# A nanobody interface with an Enterobacterales DUF4354 protein

The target was a DUF4354 domain-containing protein from Enterobacterales.

Target sequence: MRNLLTKGICLALALSAAGTAQAVEKESHGDKFTGITIFAQKESQGSQWNSVTGEAKYMVSYKVTLDNASGKSIEPGKDNKICFFLFDKTGKTFMSTGIQLEMLKKYEPRDNRTGEVYFASSNPDVLNMPFVRFGMGKDCIN

Starting nanobody, numbered sequentially along the chain: DVQLQESGGGLVQAGGSLRLSCAASGSILSLAELGWWRQAPGKEREFVARIISIDNTELADSVKGRFTISIDSAENTLALQMNRLKPEDTAVYYCFAGGFPEYWGQGTQVTVSS

Backbone model:
Amino acid sequence: MRNLLTKGICLALALSAAGTAQAVEKESHGDKFTGITIFAQKESQGSQWNSVTGEAKYMVSYKVTLDNASGKSIEPGKDNKICFFLFDKTGKTFMSTGIQLEMLKKYEPRDNRTGEVYFASSNPDVLNMPFVRFGMGKDCIN
Amino acid sequence: DVQLQESGGGLVQAGGSLRLSCAASGSILSLAELGWWRQAPGKEREFVARIISIDNTELADSVKGRFTISIDSAENTLALQMNRLKPEDTAVYYCFAGGFPEYWGQGTQVTVSS
Repeated sequence: MRNLLTKGICLALALSAAGTAQAVEKESHGDKFTGITIFAQKESQGSQWNSVTGEAKYMVSYKVTLDNASGKSIEPGKDNKICFFLFDKTGKTFMSTGIQLEMLKKYEPRDNRTGEVYFASSNPDVLNMPFVRFGMGKDCIN
Repeated sequence: DVQLQESGGGLVQAGGSLRLSCAASGSILSLAELGWWRQAPGKEREFVARIISIDNTELADSVKGRFTISIDSAENTLALQMNRLKPEDTAVYYCFAGGFPEYWGQGTQVTVSS
């Protein structure tokens, strides 16, 4: 695990103004993810040039902690996928393109787990999104 | 960086079984997008199976009901159990882990004779 990046962000406590990734623990409809807390810290980023297509792919990784204080188990699976989104105030979003397998094990009540989550896009905005949120089930269909 | 090494390939008669293993140089649970791909002569590499979560897997339609993918945490390996093999399953099989960067094994040859 890389811990190079923890110093630069004050653990994403900057509210909306700092441009650092910031965990958002509530969904827009409030009750769906009650008791689930996300803390996210950008760890690394990069780009890859495709010389055949002439296009770039931008990639970023986050160290994400999911804390399940909801009182219910979370069991990731075929019918209950979990995912993470980067998003901004305009509604632009990027869904996670890879999740460390340790993060995909069952969460008992009060489990917490930290692991790597990856985002990739041809849109360079993926590198600078200010907010991170958790998704589950139908949220993760793409 | 992570290294992936496949084993378990070989020659088998149609209707037979093989079990492929993929060893990782680091913890396999630290990887993302674990799966198997294969490439037959003259064809593009194609998806075979992947881990969606520890208890959830996805298989290509052509292998559903015959192949099973699993993680063996004690041995730190990804496995592909291949049953009722057909000549069209003949290919080099590659272990894959996604994320950034992507990791590929060197491949293991599976040959199914009629």

All structures and binding effects described here are computational estimates that have not been tested in the laboratory.

## CDR3 and the target's strands

The first mutant, P101N in the nanobody's CDR3, was predicted to boost binding. The proline had made no lasting contact, and the asparagine only grazed target Q48, but neighboring binder F100 gained packing against target V60. Removing the rigid proline may have let the loop seat that ring better. This mutant became the parent sequence.

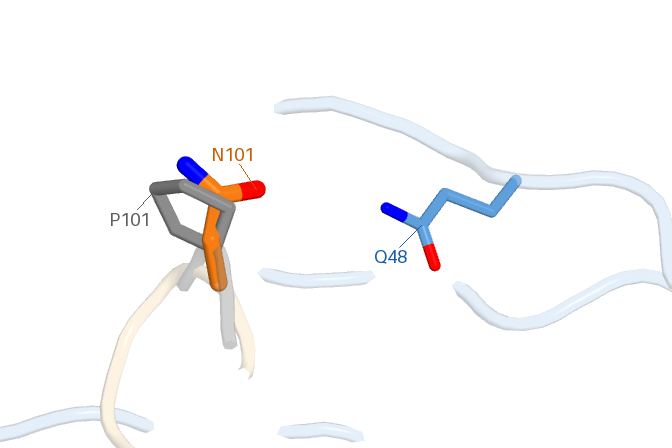
P101N near target Q48, with the old side chain in gray, the new one in orange and target residues in blue. Throughout, dashed lines are the polar contacts of just the one model drawn; some don't hold up in repeat predictions, and the text doesn't count them.

G99A with F100M was predicted to bind worse, and the parent sequence was kept. The alanine packed against target Y118, which the glycine had only brushed. F100 had rested on target S44, Q45, M59, V60 and Y118; methionine lost S44 and reached S61. A flexible chain may fill this surface less well than a flat ring, though either mutation could have been responsible.

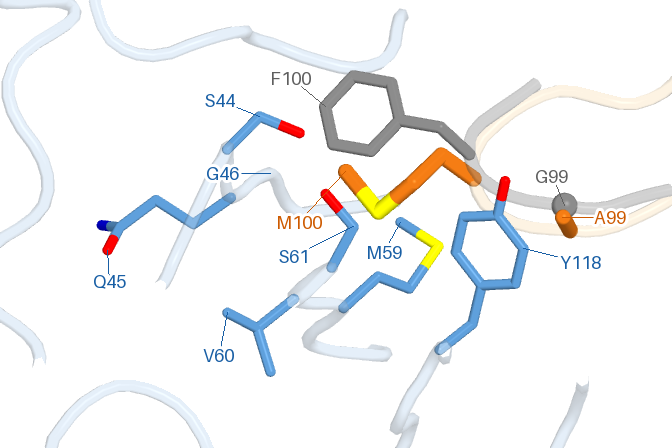
G99A and F100M with target S44, Q45, M59, V60, S61 and Y118.

## CDR1 and the target's helix

Combining S30K, A32P and E102Y was predicted to diminish binding severely, and the set was discarded. In the parent sequence, binder S30 had made a backbone hydrogen bond with target Q100, A32 had packed on target I99 and Y118, and binder E102 had formed a salt bridge with target K57. The mutant could not be placed reliably. Proline may have distorted CDR1, and tyrosine could not supply the salt bridge's negative charge.

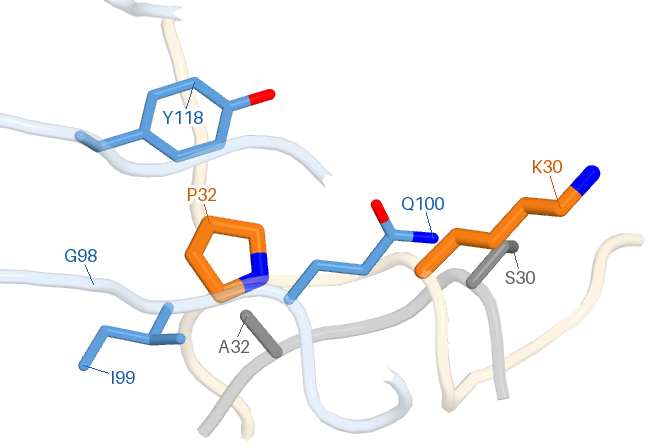
S30K and A32P beside target G98, I99, Q100 and Y118.

With S30R, L31F and S53A, predicted affinity increased, giving a new parent sequence. R30 and F31 preserved their predecessors' backbone hydrogen bonds to target Q100 and L101. In CDR2, S53 had packed on target P76 and L104 and bonded to the P76 backbone, whereas alanine only skimmed L101 and L104.

The nanobody also shifted. Binder E33 and N56 lost their packing on target G98 and G77, respectively, while binder L29 gained a backbone hydrogen bond with target L101 and packing against L101 and E102. That closer fit to the helix may explain the gain, which could not be assigned to any one mutation.

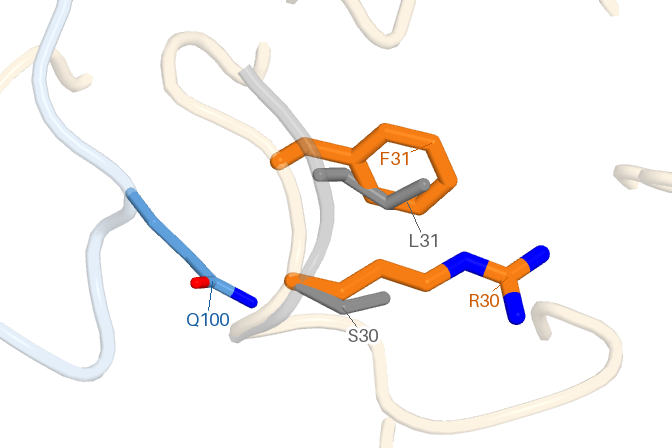
S30R and L31F near target Q100.

## CDR2 and the surface under binder position 100

The mutant carrying N56S, G99F and F100L was computed to be highly unfavorable and was dropped. Binder N56 and G99 had only lightly touched target K81 and Y118, respectively, but F100 had covered S44, Q45, M59, V60, S61 and Y118. No trustworthy pose emerged. Crowding at position 99 or loss of the ring at 100 could plausibly have disrupted the fit.

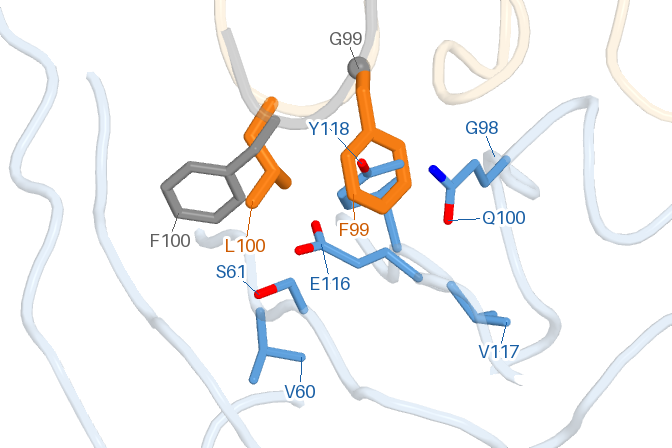
G99F and F100L with target V60, S61, G98, Q100 and Y118.

E58K in CDR2 was predicted to be tolerated, with essentially no change in binding. Neither residue held a steady target contact, which probably explains why reversing the charge mattered so little. Binder R30 did lose its bond to target Q100, and F100 its packing on Y118, without an evident cost. The parent sequence stayed.

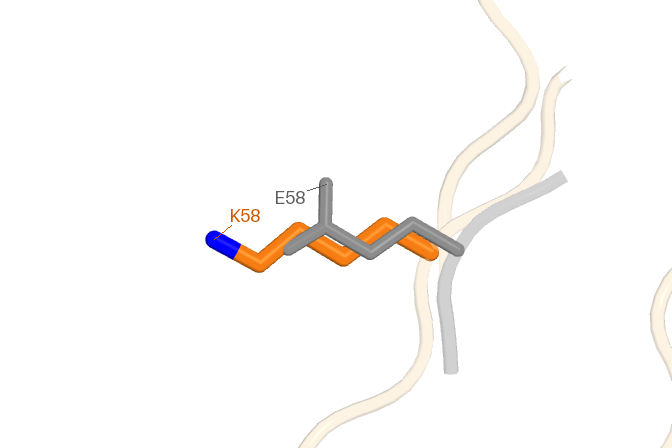
E58K, with no target residue close enough to be shown.

Predicted affinity decreased sharply with F31L, L34M and F100D, so these were not kept. Binder F31 had bonded to the backbone of target L101, L34 had packed against that leucine, and F100 had lain across the strands. The mutant's position was uncertain. Aspartate was a likely culprit, since burying a charge against target M59, V60 and Y118 would be costly, but it was not tried alone.

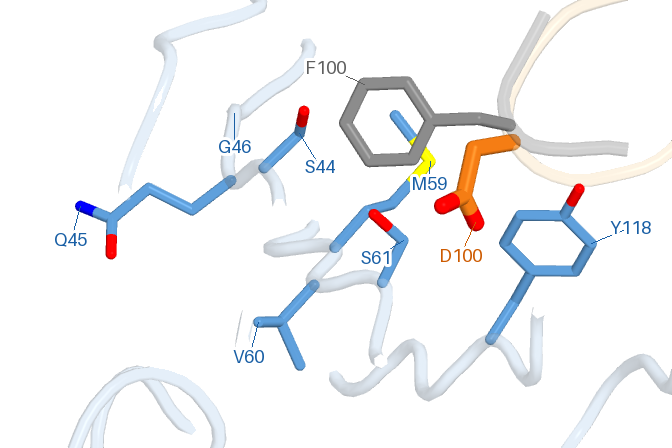
F100D with target S44, Q45, M59, V60, S61 and Y118.

T57S left predicted binding about the same, and the parent sequence was retained. Neither threonine nor serine engaged the target consistently at this CDR2 position, so the missing methyl group apparently had no role in the interface.

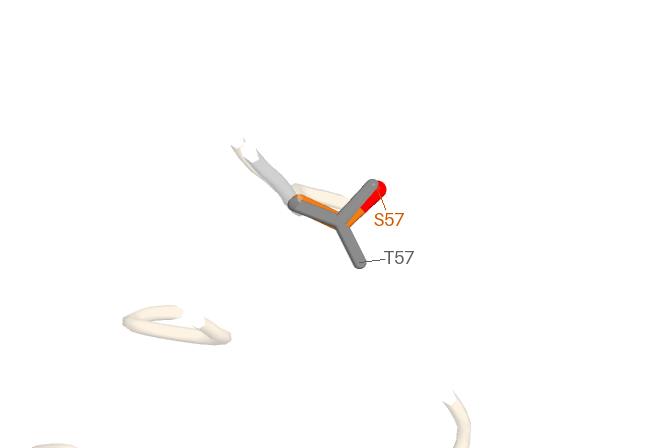
T57S, with no target residue near enough to be drawn.

Pairing L34I with F100M was predicted to diminish binding, and neither was adopted. Isoleucine barely reached target L101, on which leucine had packed. Methionine held on to target Q45, M59 and Y118 but gave up S44, V60 and S61. Both mutants containing F100M had now fallen short, suggesting that hydrophobicity alone could not replace the ring's shape.

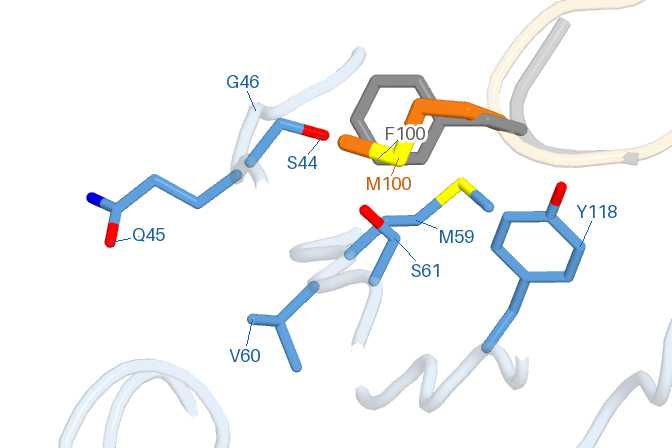
F100M with target S44, Q45, M59, V60, S61 and Y118.

## CDR1 and CDR2 along the helix and nearby loops

R30G together with F31I was predicted to be very damaging and was set aside. The original residues had made backbone hydrogen bonds with target Q100 and L101, and the mutant gave no dependable pose. Such bonds rely on loop shape, which a flexible glycine beside a β-branched isoleucine may have altered.

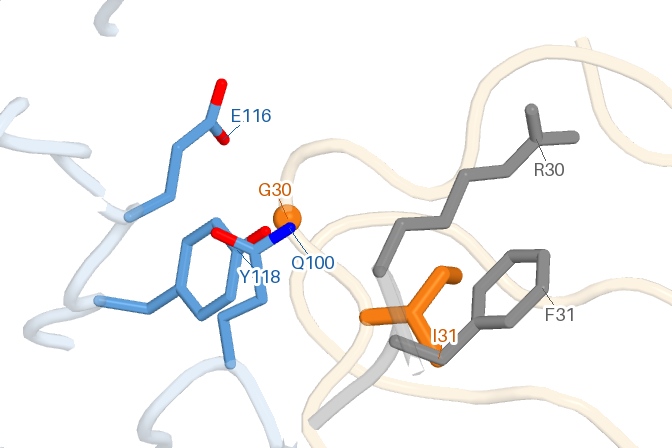
R30G and F31I near target Q100, E116 and Y118.

The single mutation I54Q was predicted to bind worse, leaving the parent sequence in place. Isoleucine had packed on target L104 and K105. Glutamine kept L104, lost K105, packed on G77 and K81, and formed hydrogen bonds with the backbones of K78 and I82. Meanwhile, binder D55 lost its packing on target G77 and its bond to the K78 backbone. The new polar contacts apparently did not repay the loss of a hydrophobic side chain and its neighbor's interactions.

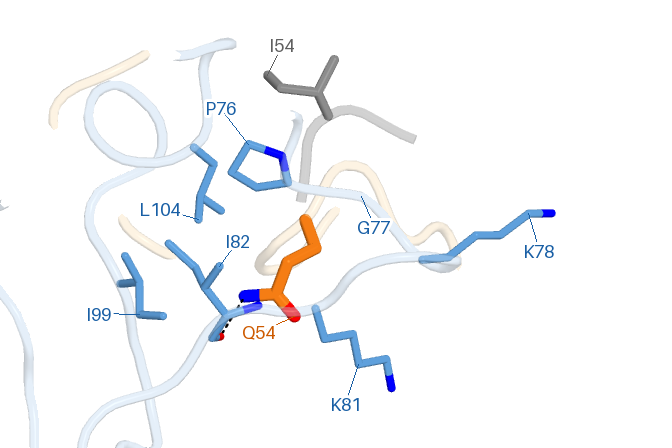
I54Q among target G77, K78, K81, I82 and L104.

For L29F, A32G and D55F, predicted affinity fell steeply, and the mutant was rejected. Binder L29 had gripped target L101 and E102 through packing and backbone bonds, A32 had nestled against G98, I99 and Y118, and D55 had packed on G77 and K78 while bonding to the K78 backbone. The new arrangement could not be modeled with confidence. The rings may have been too bulky, and glycine removed the methyl group available for packing.

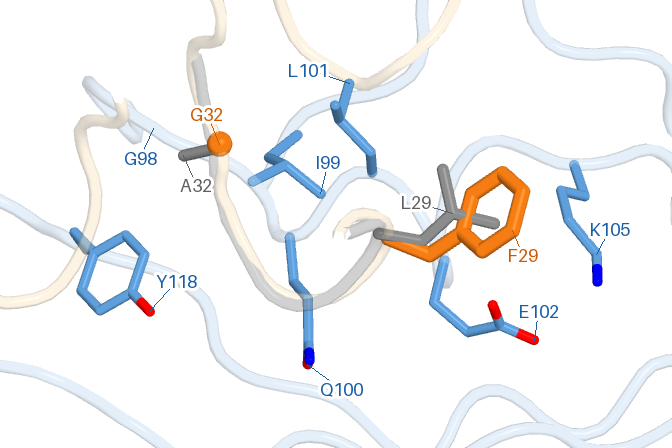
L29F and A32G with target G98, I99, L101, E102 and Y118.

F31Y was computed to be roughly neutral and was not carried forward. Tyrosine made the same backbone-to-backbone hydrogen bond with target L101 as phenylalanine. The added hydroxyl found no target partner, consistent with this position acting mainly through its backbone.

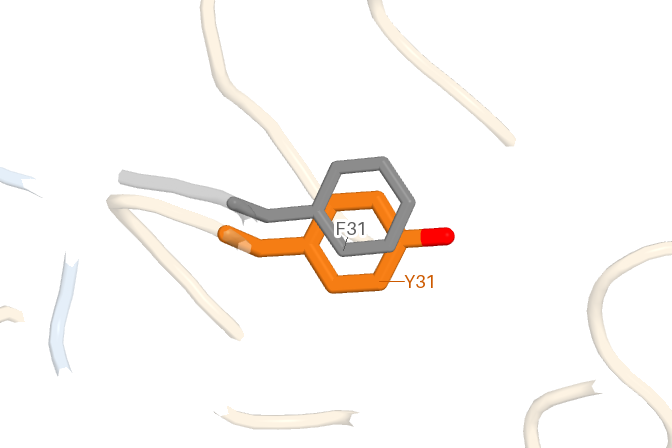
F31Y, with no target residue close enough to appear.

## Around target L101 and the neighboring surfaces

L34V with G98R was predicted to be advantageous, and this pair entered the parent sequence. Valine made only marginal contact with target L101, where leucine had packed, and binder position 98 had no steady contact as either glycine or arginine. The contacts did not explain the gain, and neither mutation was tested separately.

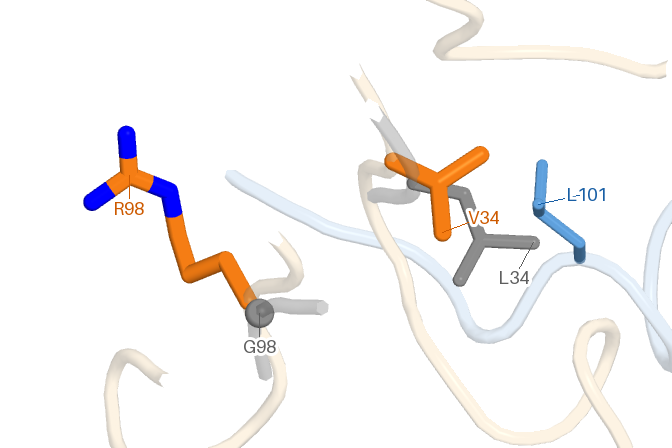
L34V and G98R with target L101.

I28A alone was predicted to diminish binding drastically and was discarded. Isoleucine had scarcely touched target L101, yet the alanine mutant had no convincing pose. So light a contact could hardly account for this; the larger side chain may instead have supported the shape of CDR1.

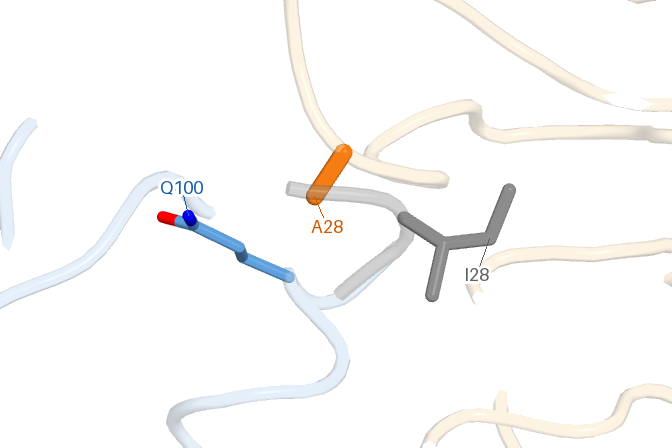
I28A near target Q100.

Restoring the starting residues through R30S, F31L and A53S was predicted to bind much worse, so the parent sequence stood. The backbone bonds to target Q100 and L101 survived, and the serines even added packing, S30 on Q100 and S53 on L104. However, binder L29 stopped packing on target L101. It had gained that contact when these positions first changed, supporting the idea that they helped seat L29 on the helix.

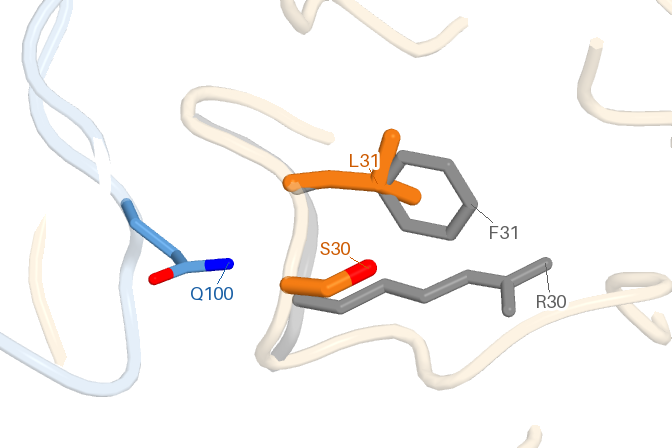
R30S and F31L beside target Q100.

L29V with F100G was computed to be strongly unfavorable and was not retained. Valine kept leucine's packing and backbone bonds with target L101 and E102. Glycine gave up all of the ring's packing on the strands, leaving only a backbone hydrogen bond with target Y118. This pointed to F100G as the likelier cause.

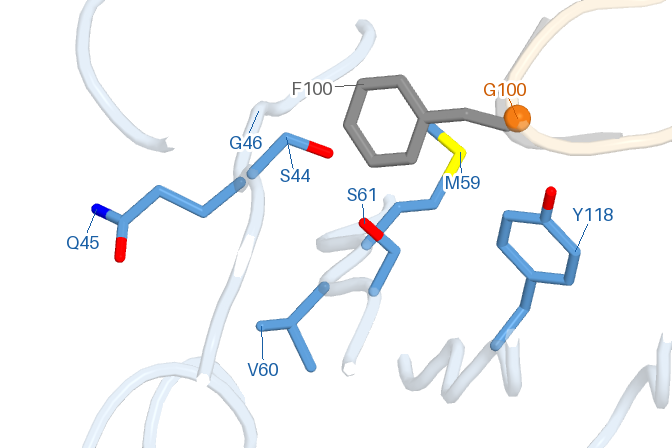
F100G with target S44, Q45, M59, V60, S61 and Y118.

Predicted affinity decreased with I54E, which was also left out. Glutamate lost isoleucine's packing on target L104 and only grazed K105, forming no salt bridge despite their opposite charges. Binder V34 gained packing on target L101, but evidently not enough to compensate. As with glutamine, a polar side chain seemed a poorer match for this spot.

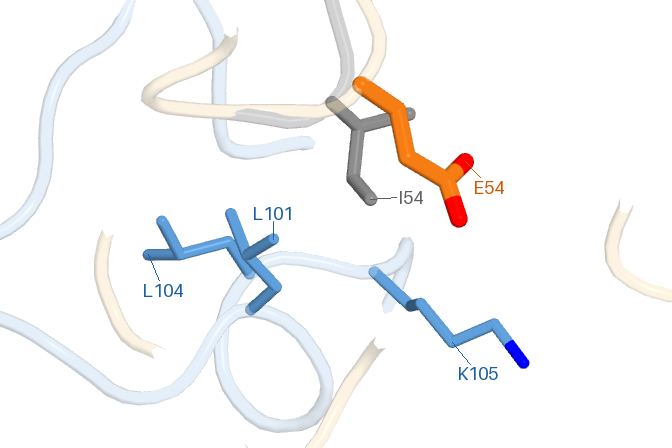
I54E with target L101, L104 and K105.

## What this target wants from a binder

The best design carried S30R, L31F, L34V, S53A, G98R and P101N. It had a confidently modeled interface and was predicted to bind far better than the starting nanobody.

Final sequence: DVQLQESGGGLVQAGGSLRLSCAASGSILRFAEVGWWRQAPGKEREFVARIIAIDNTELADSVKGRFTISIDSAENTLALQMNRLKPEDTAVYYCFARGFNEYWGQGTQVTVSS

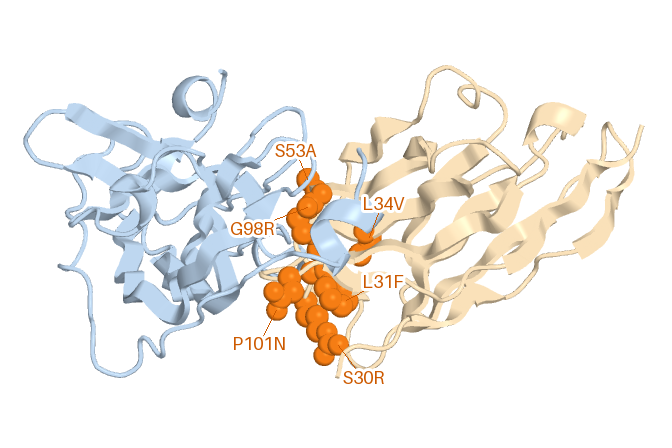
The final complex, with the target in pale blue, the binder in pale orange and the side chains that differ from the start as orange spheres.

The predictions favor a CDR1 whose backbone at positions 29 to 31 hydrogen-bonds with target Q100, L101 and E102. The preferred arrangement had leucine at 29 against the helix, arginine at 30, phenylalanine or tyrosine at 31, and a small alanine at 32 against target G98, I99 and Y118, with I28 probably supporting the loop.

In CDR2, they favor hydrophobic I54 against target L104 and K105, flanked by A53 and by D55, which bonded to the target's K78 backbone. In CDR3, they favor phenylalanine at 100 across target S44, Q45, M59, V60, S61 and Y118, followed by asparagine rather than proline. Binder positions 57 and 58 tolerated the changes tried.

The changes to avoid are shrinking I28 to alanine, placing glutamine or glutamate at 54, and probably removing the ring at 100: every mutant lacking it was predicted to bind worse, although each also carried other mutations.